Designing a minibinder for a DUF892 family protein

The target is a DUF892 family protein from the Bacteroidota/Chlorobiota group.

Target sequence: MANPFRPLKKLVFQKGGIGRSLSREETVERLNPISKALIELTLYYDDAVQRIGAPEIAAELERHLKRARVDVGKINETIFSAGGVAYSGTDLDPEAFRAGEDEDEMLFRLLDLEQAFLEKVSAEFDLEPREHQIRTQAVLANVRANSEARLAYLREITRKRRRPASV

Starting binder: MDIFEEILEAFDDFFEEQRRQQGGRLNKNEIMRRFQEELEEIYANSGRDPEEIAEAIARFQRFFFSQWGYWLLRR

Computed backbone of the complex, before any changes:
Amino acid sequence: MANPFRPLKKLVFQKGGIGRSLSREETVERLNPISKALIELTLYYDDAVQRIGAPEIAAELERHLKRARVDVGKINETIFSAGGVAYSGTDLDPEAFRAGEDEDEMLFRLLDLEQAFLEKVSAEFDLEPREHQIRTQAVLANVRANSEARLAYLREITRKRRRPASV
Amino acid sequence: MDIFEEILEAFDDFFEEQRRQQGGRLNKNEIMRRFQEELEEIYANSGRDPEEIAEAIARFQRFFFSQWGYWLLRR
């Protein structure tokens, strides 16, 4: 099989790089908001993991949280490799990221936050005619898949629960 | 299996332990030195390609220092 990551360089020539990968600067600009959103999401998960009373749920959320933290690292390393400065969250107060007051509120808030994050990362696959570099696409595909897994879990455990009234 | 991803996972647990031991006062150079020793032990006799291990460790070291603020961001 030909190398699937070997770009079809002749096709790329047609428009001076049609299907051309984003520049390093464009990559940094697009990835930093995703990194920030995922960092914030991990702070909400961390709050929920610490306060959920059902131990089987807390343990599963913690497994997902650890995977999400690895994803932050991969996104931020990609920004670093592109020559950028990755968002670090030093302006954030972890105490401000309270997931909810009770278990149902926490789970439905995580569900809504995860759905929003999945939409955000998914948009990075619809940049026609441009696209992320292949390495970046691979990172984002894994981030998207892990978000989908978290969302699927949250949907399963909230299926028979009543959504709290919002303010 | 992506060695850099394995290193990130290992670091997450390692860093939490360092935070507990030092009460929140952390020296980034000492943390990296200790972690590199941990990685050398983890990958000793792992059967993984030594050049890939060395490259992944070097890549992590450069990245780690750029991300010091993020590592401190936890409850």
């Amino acid at each position: 099989m030909a190398n699937p990551f070997r770009p079809l360089k002749k096709l790329v020539f047609q428009k001076g790089g049609i299907g051309r990968s984003l520049s390093r600067e464009e990559t940094v600009e697009r990835l930093n908001p995703i990194s920030k959103a995922l960092i914030e999401l991990t702070l909400y998960y961390d709050d929920a993991v610490q306060r959920i009373g059902a131990p089987e749920i807390a343990a599963e959320l913690e497994r997902h949280l650890k995977r999400a933290r690895v994803d932050v690292g991969k996104i931020n390393e990609t920004i670093f490799s592109a020559g950028g400065v990755a968002y670090s969250g030093t302006d954030l107060d972890p105490e401000a990221f309270r997931a909810g007051e009770d278990e149902d509120e926490m789970l439905f808030r995580l569900l809504d936050l995860e759905q929003a994050f999945l939409e955000k990362v998914s948009a990075e696959f619809d940049l026609e005619p441009r696209e992320h570099q292949i390495r970046t696409q691979a990172v984002l595909a894994n981030v998207r898949a892990n978000s989908e897994a978290r969302l699927a879990y949250l949907r399963e455990i909230t299926r028979k629960r009543r959504r709290p009234a919002s303010v | 299996m992506d060695i850099f991803e394995e290193i990130l996972e290992a670091f997450d647990d390692f860093f939490e332990e360092q935070r507990r031991q030092q009460g929140g006062r952390l020296n980034k150079n000492e943390i990296m030195r200790r972690f590199q020793e941990e990685l050398e032990e983890i990958y000793a006799n792992s059967g993984r390609d030594p050049e890939e291990i060395a490259e992944a460790i070097a890549r992590f070291q450069r990245f780690f220092f750029s991300q010091w603020g993020y590592w401190l961001l936890r409850r």

All structures and effects described here come from computation, not from experiment.

1. What happens with leucine in place of the binder's Glu9 and alanine in place of its Ser66? Glu9, in helix 1, rests against target Val70, while Ser66, in helix 3, has no steady contact. Prediction: The pair is expected to enhance affinity, and this becomes the working design. Leu9 keeps the Val70 contact and Ala66 meets target Phe80. Nonpolar side chains probably suit these nonpolar partners, though either replacement could be responsible.

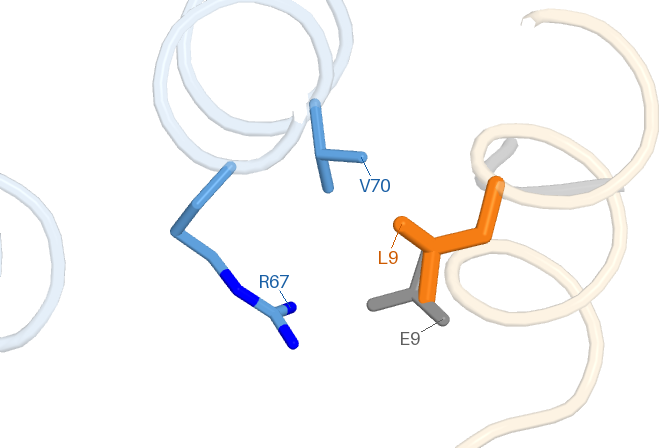
Leucine in place of Glu9 near target Arg67 and Val70, with the old side chain gray, the new one orange and target residues blue. Each close-up shows one of several predicted models, with close polar atoms joined by dashes; some don't hold up in repeat predictions, and the text doesn't count them.

2. What about asparagine in place of both Asp12 and Arg75? Asp12 forms a salt bridge with target Arg69. Arg75, the binder's last residue, forms one with target Asp47 and also touches Asp46, Gln50 and the Pro94 backbone. Prediction: This is expected to reduce affinity sharply. Asn12 lies against Arg69 and hydrogen-bonds to the target's Lys66 backbone, but Asn75 only grazes Asp46. Losing the charge pairs is a plausible cause.

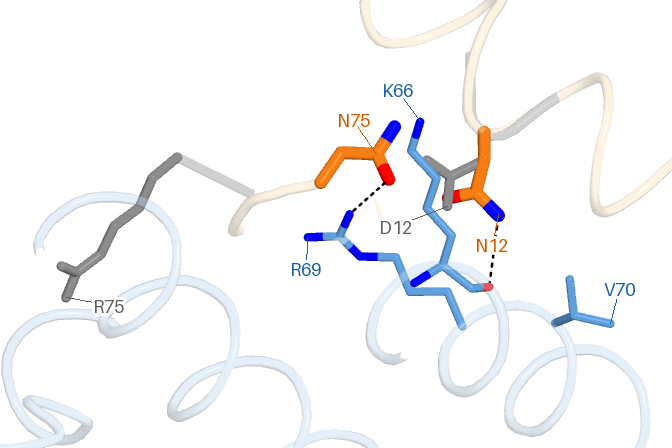
Asparagine in place of Asp12 and Arg75, with the old binder overlaid on the new pose and target Lys66, Arg69 and Val70 drawn.

3. How does glutamate fare in place of Gly69? This helix 3 glycine just brushes target Ser88 and Thr90. Prediction: A large drop in affinity is expected, and no reliable binding pose emerges. A larger, charged side chain may be awkward beside this target loop, but the contacts do not establish why.

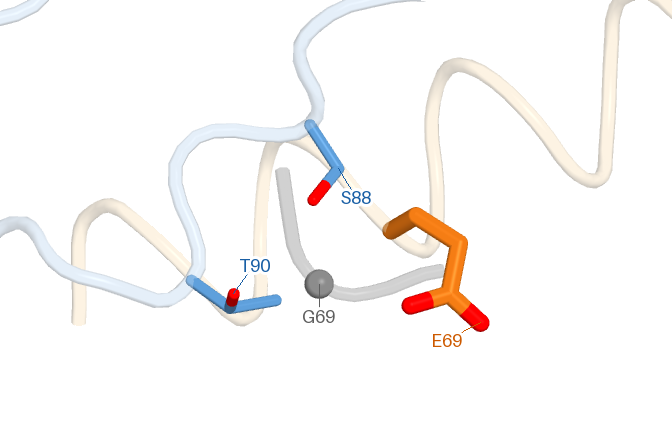
Glutamate in place of Gly69, overlaid on the earlier pose beside target Ser88 and Thr90.

4. What follows from lysine in place of Tyr70 and tyrosine in place of Arg74? Tyr70 sits against target Ile39 and Val72 and hydrogen-bonds to Thr42 and, backbone to backbone, Ser88. Arg74 touches target Arg69 despite their like charges. Prediction: The pair is expected to reduce affinity greatly, leaving the binder's placement uncertain. Lysine seems a poor match for the ring's nonpolar neighbors, although neither replacement is tested alone.

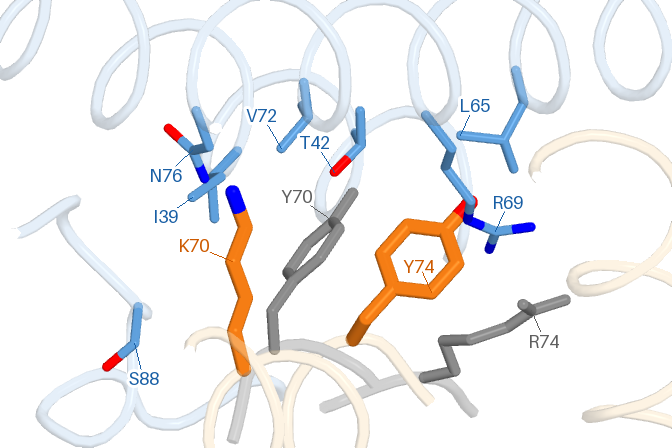
Lysine in place of Tyr70 and tyrosine in place of Arg74, overlaid on the earlier pose near target Ile39, Thr42, Arg69 and Val72.

5. And aspartate in place of Glu5, with proline in place of Arg75? Glu5 pairs with target Arg67 and Lys74 and touches Val70, while Arg75 pairs with target Asp47. Prediction: Expected affinity falls steeply. Asp5 retains only Lys74, and Pro75 touches only Asp46. Both new side chains probably lack the necessary reach, and proline also lacks the charge.

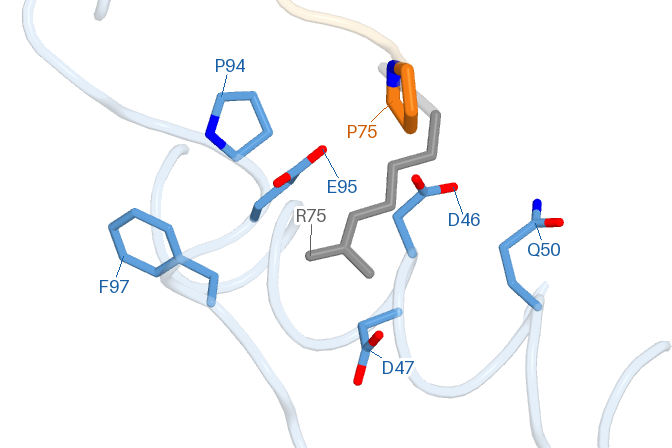
Proline in place of Arg75 near target Asp46, Asp47, Gln50 and Pro94.

6. What comes of histidine in place of Phe4 and methionine in place of Gln67? Phe4 leans on target Glu77, and Gln67 hydrogen-bonds to target Asn76 and the Tyr87 backbone. Prediction: These are expected to reduce affinity substantially, with no dependable pose. Methionine cannot reproduce glutamine's hydrogen bonds and histidine is more polar than phenylalanine, so either could contribute.

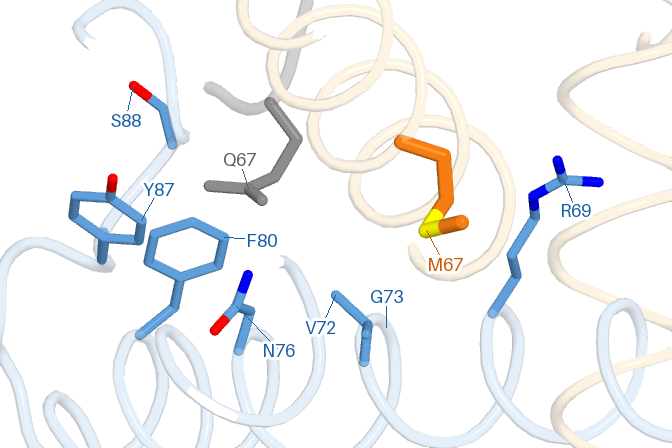
Methionine in place of Gln67, overlaid on the earlier pose near target Asn76 and Tyr87.

7. What does lysine do in place of Phe63? This helix 3 ring lies across target Gly73, Asn76 and Phe80. Prediction: A severe loss of affinity is expected, and the modelled complex is no longer reliable. A flexible, charged chain probably cannot cover this patch as a flat ring does.

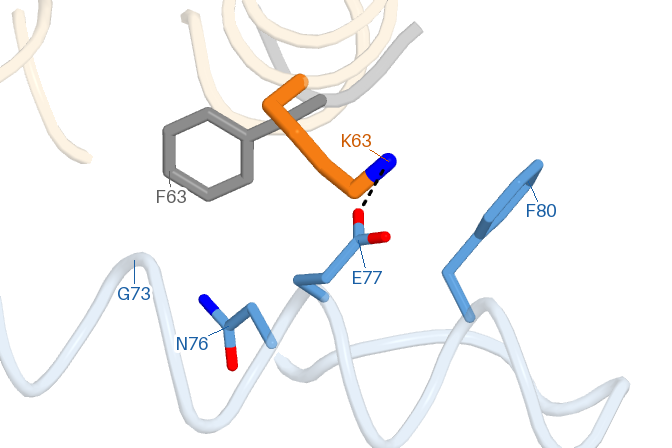
Lysine in place of Phe63 near target Gly73, Asn76, Glu77 and Phe80.

8. What about glutamate in place of Asp12, the binder's salt-bridge partner for target Arg69? Prediction: Affinity is expected to stay about the same, so the working design stands. Glu12 rests against target Lys66 and Arg69 without the bridge, and binder Tyr70 loses its hydrogen bonds. Keeping a negative charge near these basic residues may be enough.

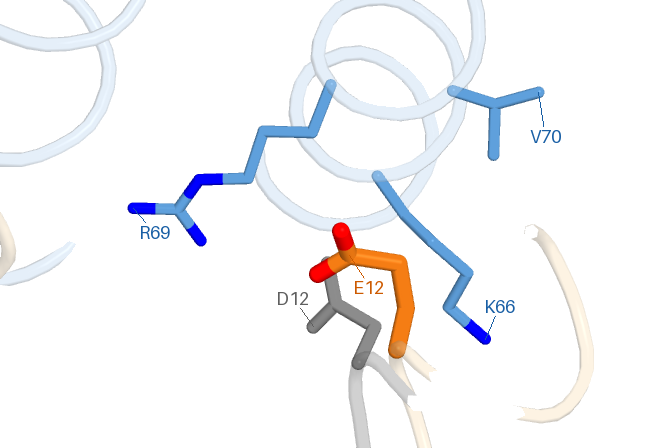
Glutamate in place of Asp12 near target Lys66, Arg69 and Val70.

9. How does leucine compare in place of Phe4, which touches target Glu77? Prediction: It is expected to reduce affinity. Leu4 still meets Glu77, and binder Asp2 gains a salt bridge to target Lys74, but binder Gln67 and Tyr70 lose contacts. The larger ring may help seat the binder, though the contacts give no clear explanation.

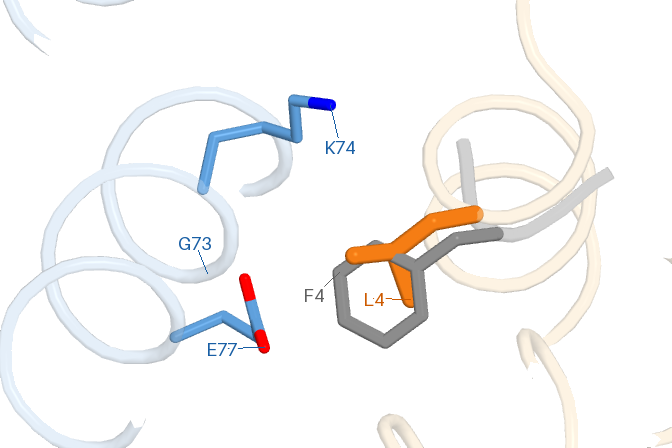
Leucine in place of Phe4 near target Gly73, Lys74 and Glu77.

10. What happens with glutamine in place of Trp71, which has no steady target contact? Prediction: Little change in affinity is expected, and the replacement is not kept. Gln71 makes no lasting contact either, suggesting that the interface depends little on this side chain.

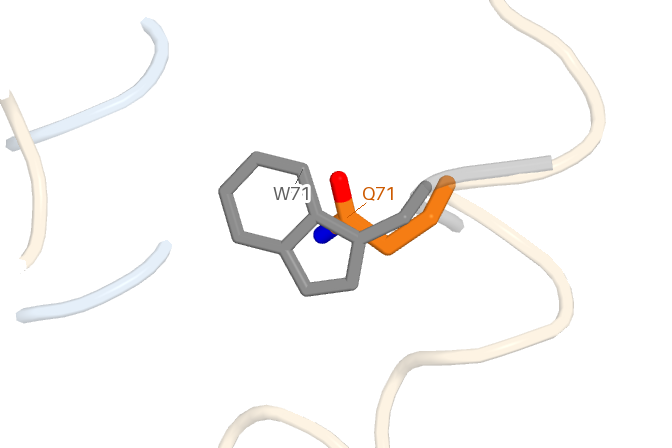
Glutamine in place of Trp71, with no target residue near enough to draw.

11. What about aspartate in place of Glu5, now with arginine in place of Asn45? Glu5 reaches target Arg67, Val70 and Lys74, whereas Asn45 sits in a binder loop without steady target contact. Prediction: The combination is expected to reduce affinity markedly. Asp5 merely touches Lys74, Arg45 finds no partner, and binder Asp12 loses its salt bridge. Shared with round 5, Asp5 is the natural suspect, but it is never tested alone.

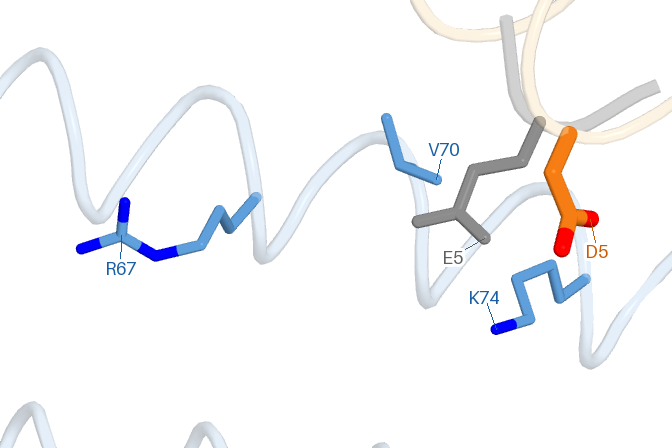
Aspartate in place of Glu5 near target Arg67, Val70 and Lys74.

12. What does tryptophan do in place of Phe63, over target Gly73, Asn76 and Phe80? Prediction: Expected affinity is essentially unchanged, and Phe63 stays. Trp63 covers Gly73 and Phe80 but loses Asn76. The patch appears to accommodate a larger aromatic group without rewarding it.

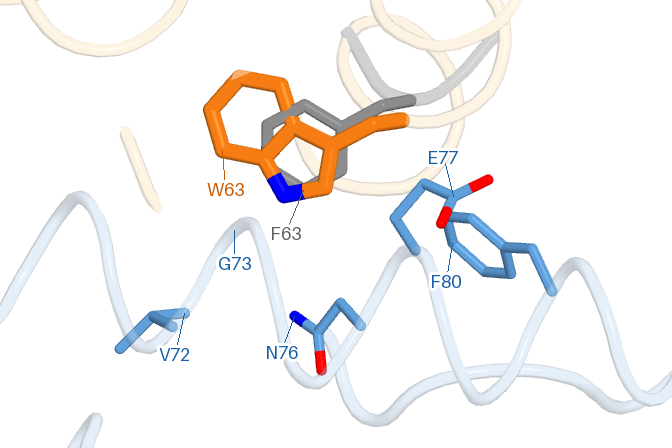
Tryptophan in place of Phe63 near target Gly73, Asn76 and Phe80.

13. And tyrosine in place of Phe63, on that same patch? Prediction: This is expected to enhance affinity, and it joins Leu9 and Ala66 in the working design. Tyr63 preserves the contacts with target Gly73, Asn76 and Phe80. Its hydroxyl may suit the partly polar surroundings, but no new hydrogen bond appears to explain the gain.

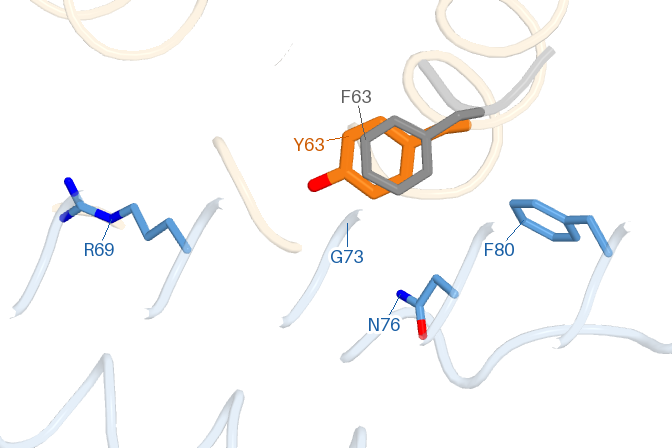
Tyrosine in place of Phe63 near target Arg69, Gly73, Asn76 and Phe80.

14. What follows from isoleucine in place of Asp13, which forms a salt bridge with target Lys66? Prediction: Affinity is expected to drop sharply. Ile13 scarcely reaches Lys66, and binder Tyr63 loses contact with target Phe80. The missing charge pair is a likely cause.

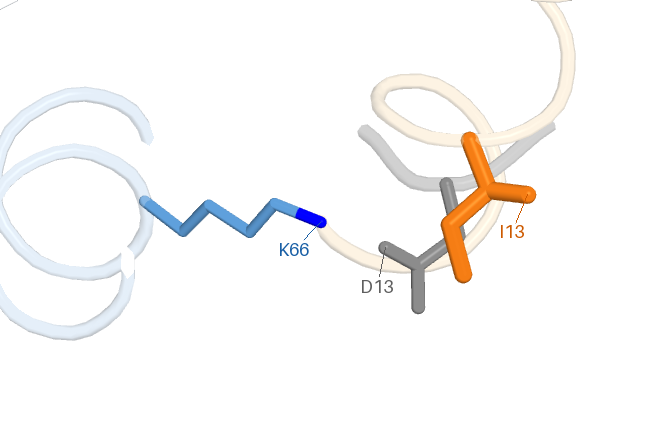
Isoleucine in place of Asp13 beside target Lys66.

15. How about arginine in place of Asp13, opposite the same lysine? Prediction: This is expected to reduce affinity, though less than isoleucine does. Arg13 has no steady target contact, and binder Glu16 ends up near the like-charged target Glu62. Both replacements suggest that Lys66 favors an acidic partner.

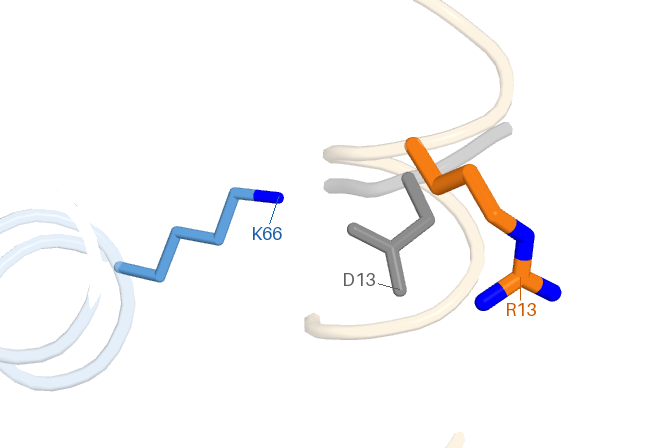
Arginine in place of Asp13 beside target Lys66.

16. What does glutamate do in place of Gly69, next to target Ser88 and Thr90, now that Tyr63 is present? Prediction: No appreciable change in affinity is expected, so Gly69 stays. Glu69 settles against Thr90. Tyr63 may steady the complex enough to tolerate it, but the contacts do not explain the contrast with round 3.

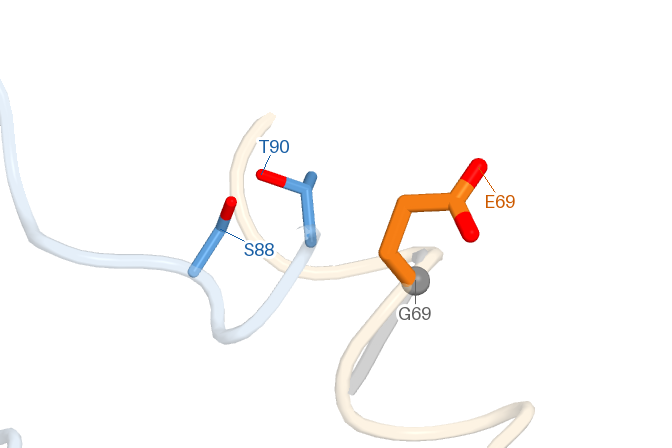
Glutamate in place of Gly69 beside target Ser88 and Thr90.

The best design is the one from round 13, carrying Leu9, Tyr63 and Ala66. It is expected to bind far more strongly than the starting binder, and its interface is modelled with confidence.

Final binder: MDIFEEILLAFDDFFEEQRRQQGGRLNKNEIMRRFQEELEEIYANSGRDPEEIAEAIARFQRYFFAQWGYWLLRR

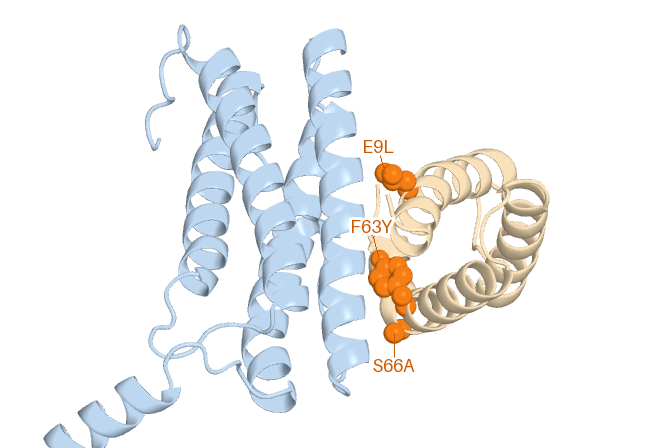
The final complex, with the target pale blue, the binder pale orange and the changed side chains as orange spheres.

On binder helix 1, the predictions favor acidic residues facing the target's basic ones: Glu5 for Arg67 and Lys74, aspartate or glutamate at 12 for Arg69, and Asp13 for Lys66. Binder Leu8 and Leu9 cover target Val70, and position 4 prefers phenylalanine to leucine.

On helix 3, they favor an aromatic ring at 63, with tyrosine the best tried, and Ala66 beside target Phe80. They also support keeping Gln67 for hydrogen bonding to target Asn76, Tyr70 against target Ile39 and Val72, and the terminal Arg75 for target Asp47, although these were changed only in pairs.

The predictions argue against lysine at 63, removing the negative charge at 13 and, less certainly, shortening the side chains at 5 and 75. Position 71 tolerates glutamine, while glutamate at 69 offers no expected gain and can be costly depending on the rest of the binder.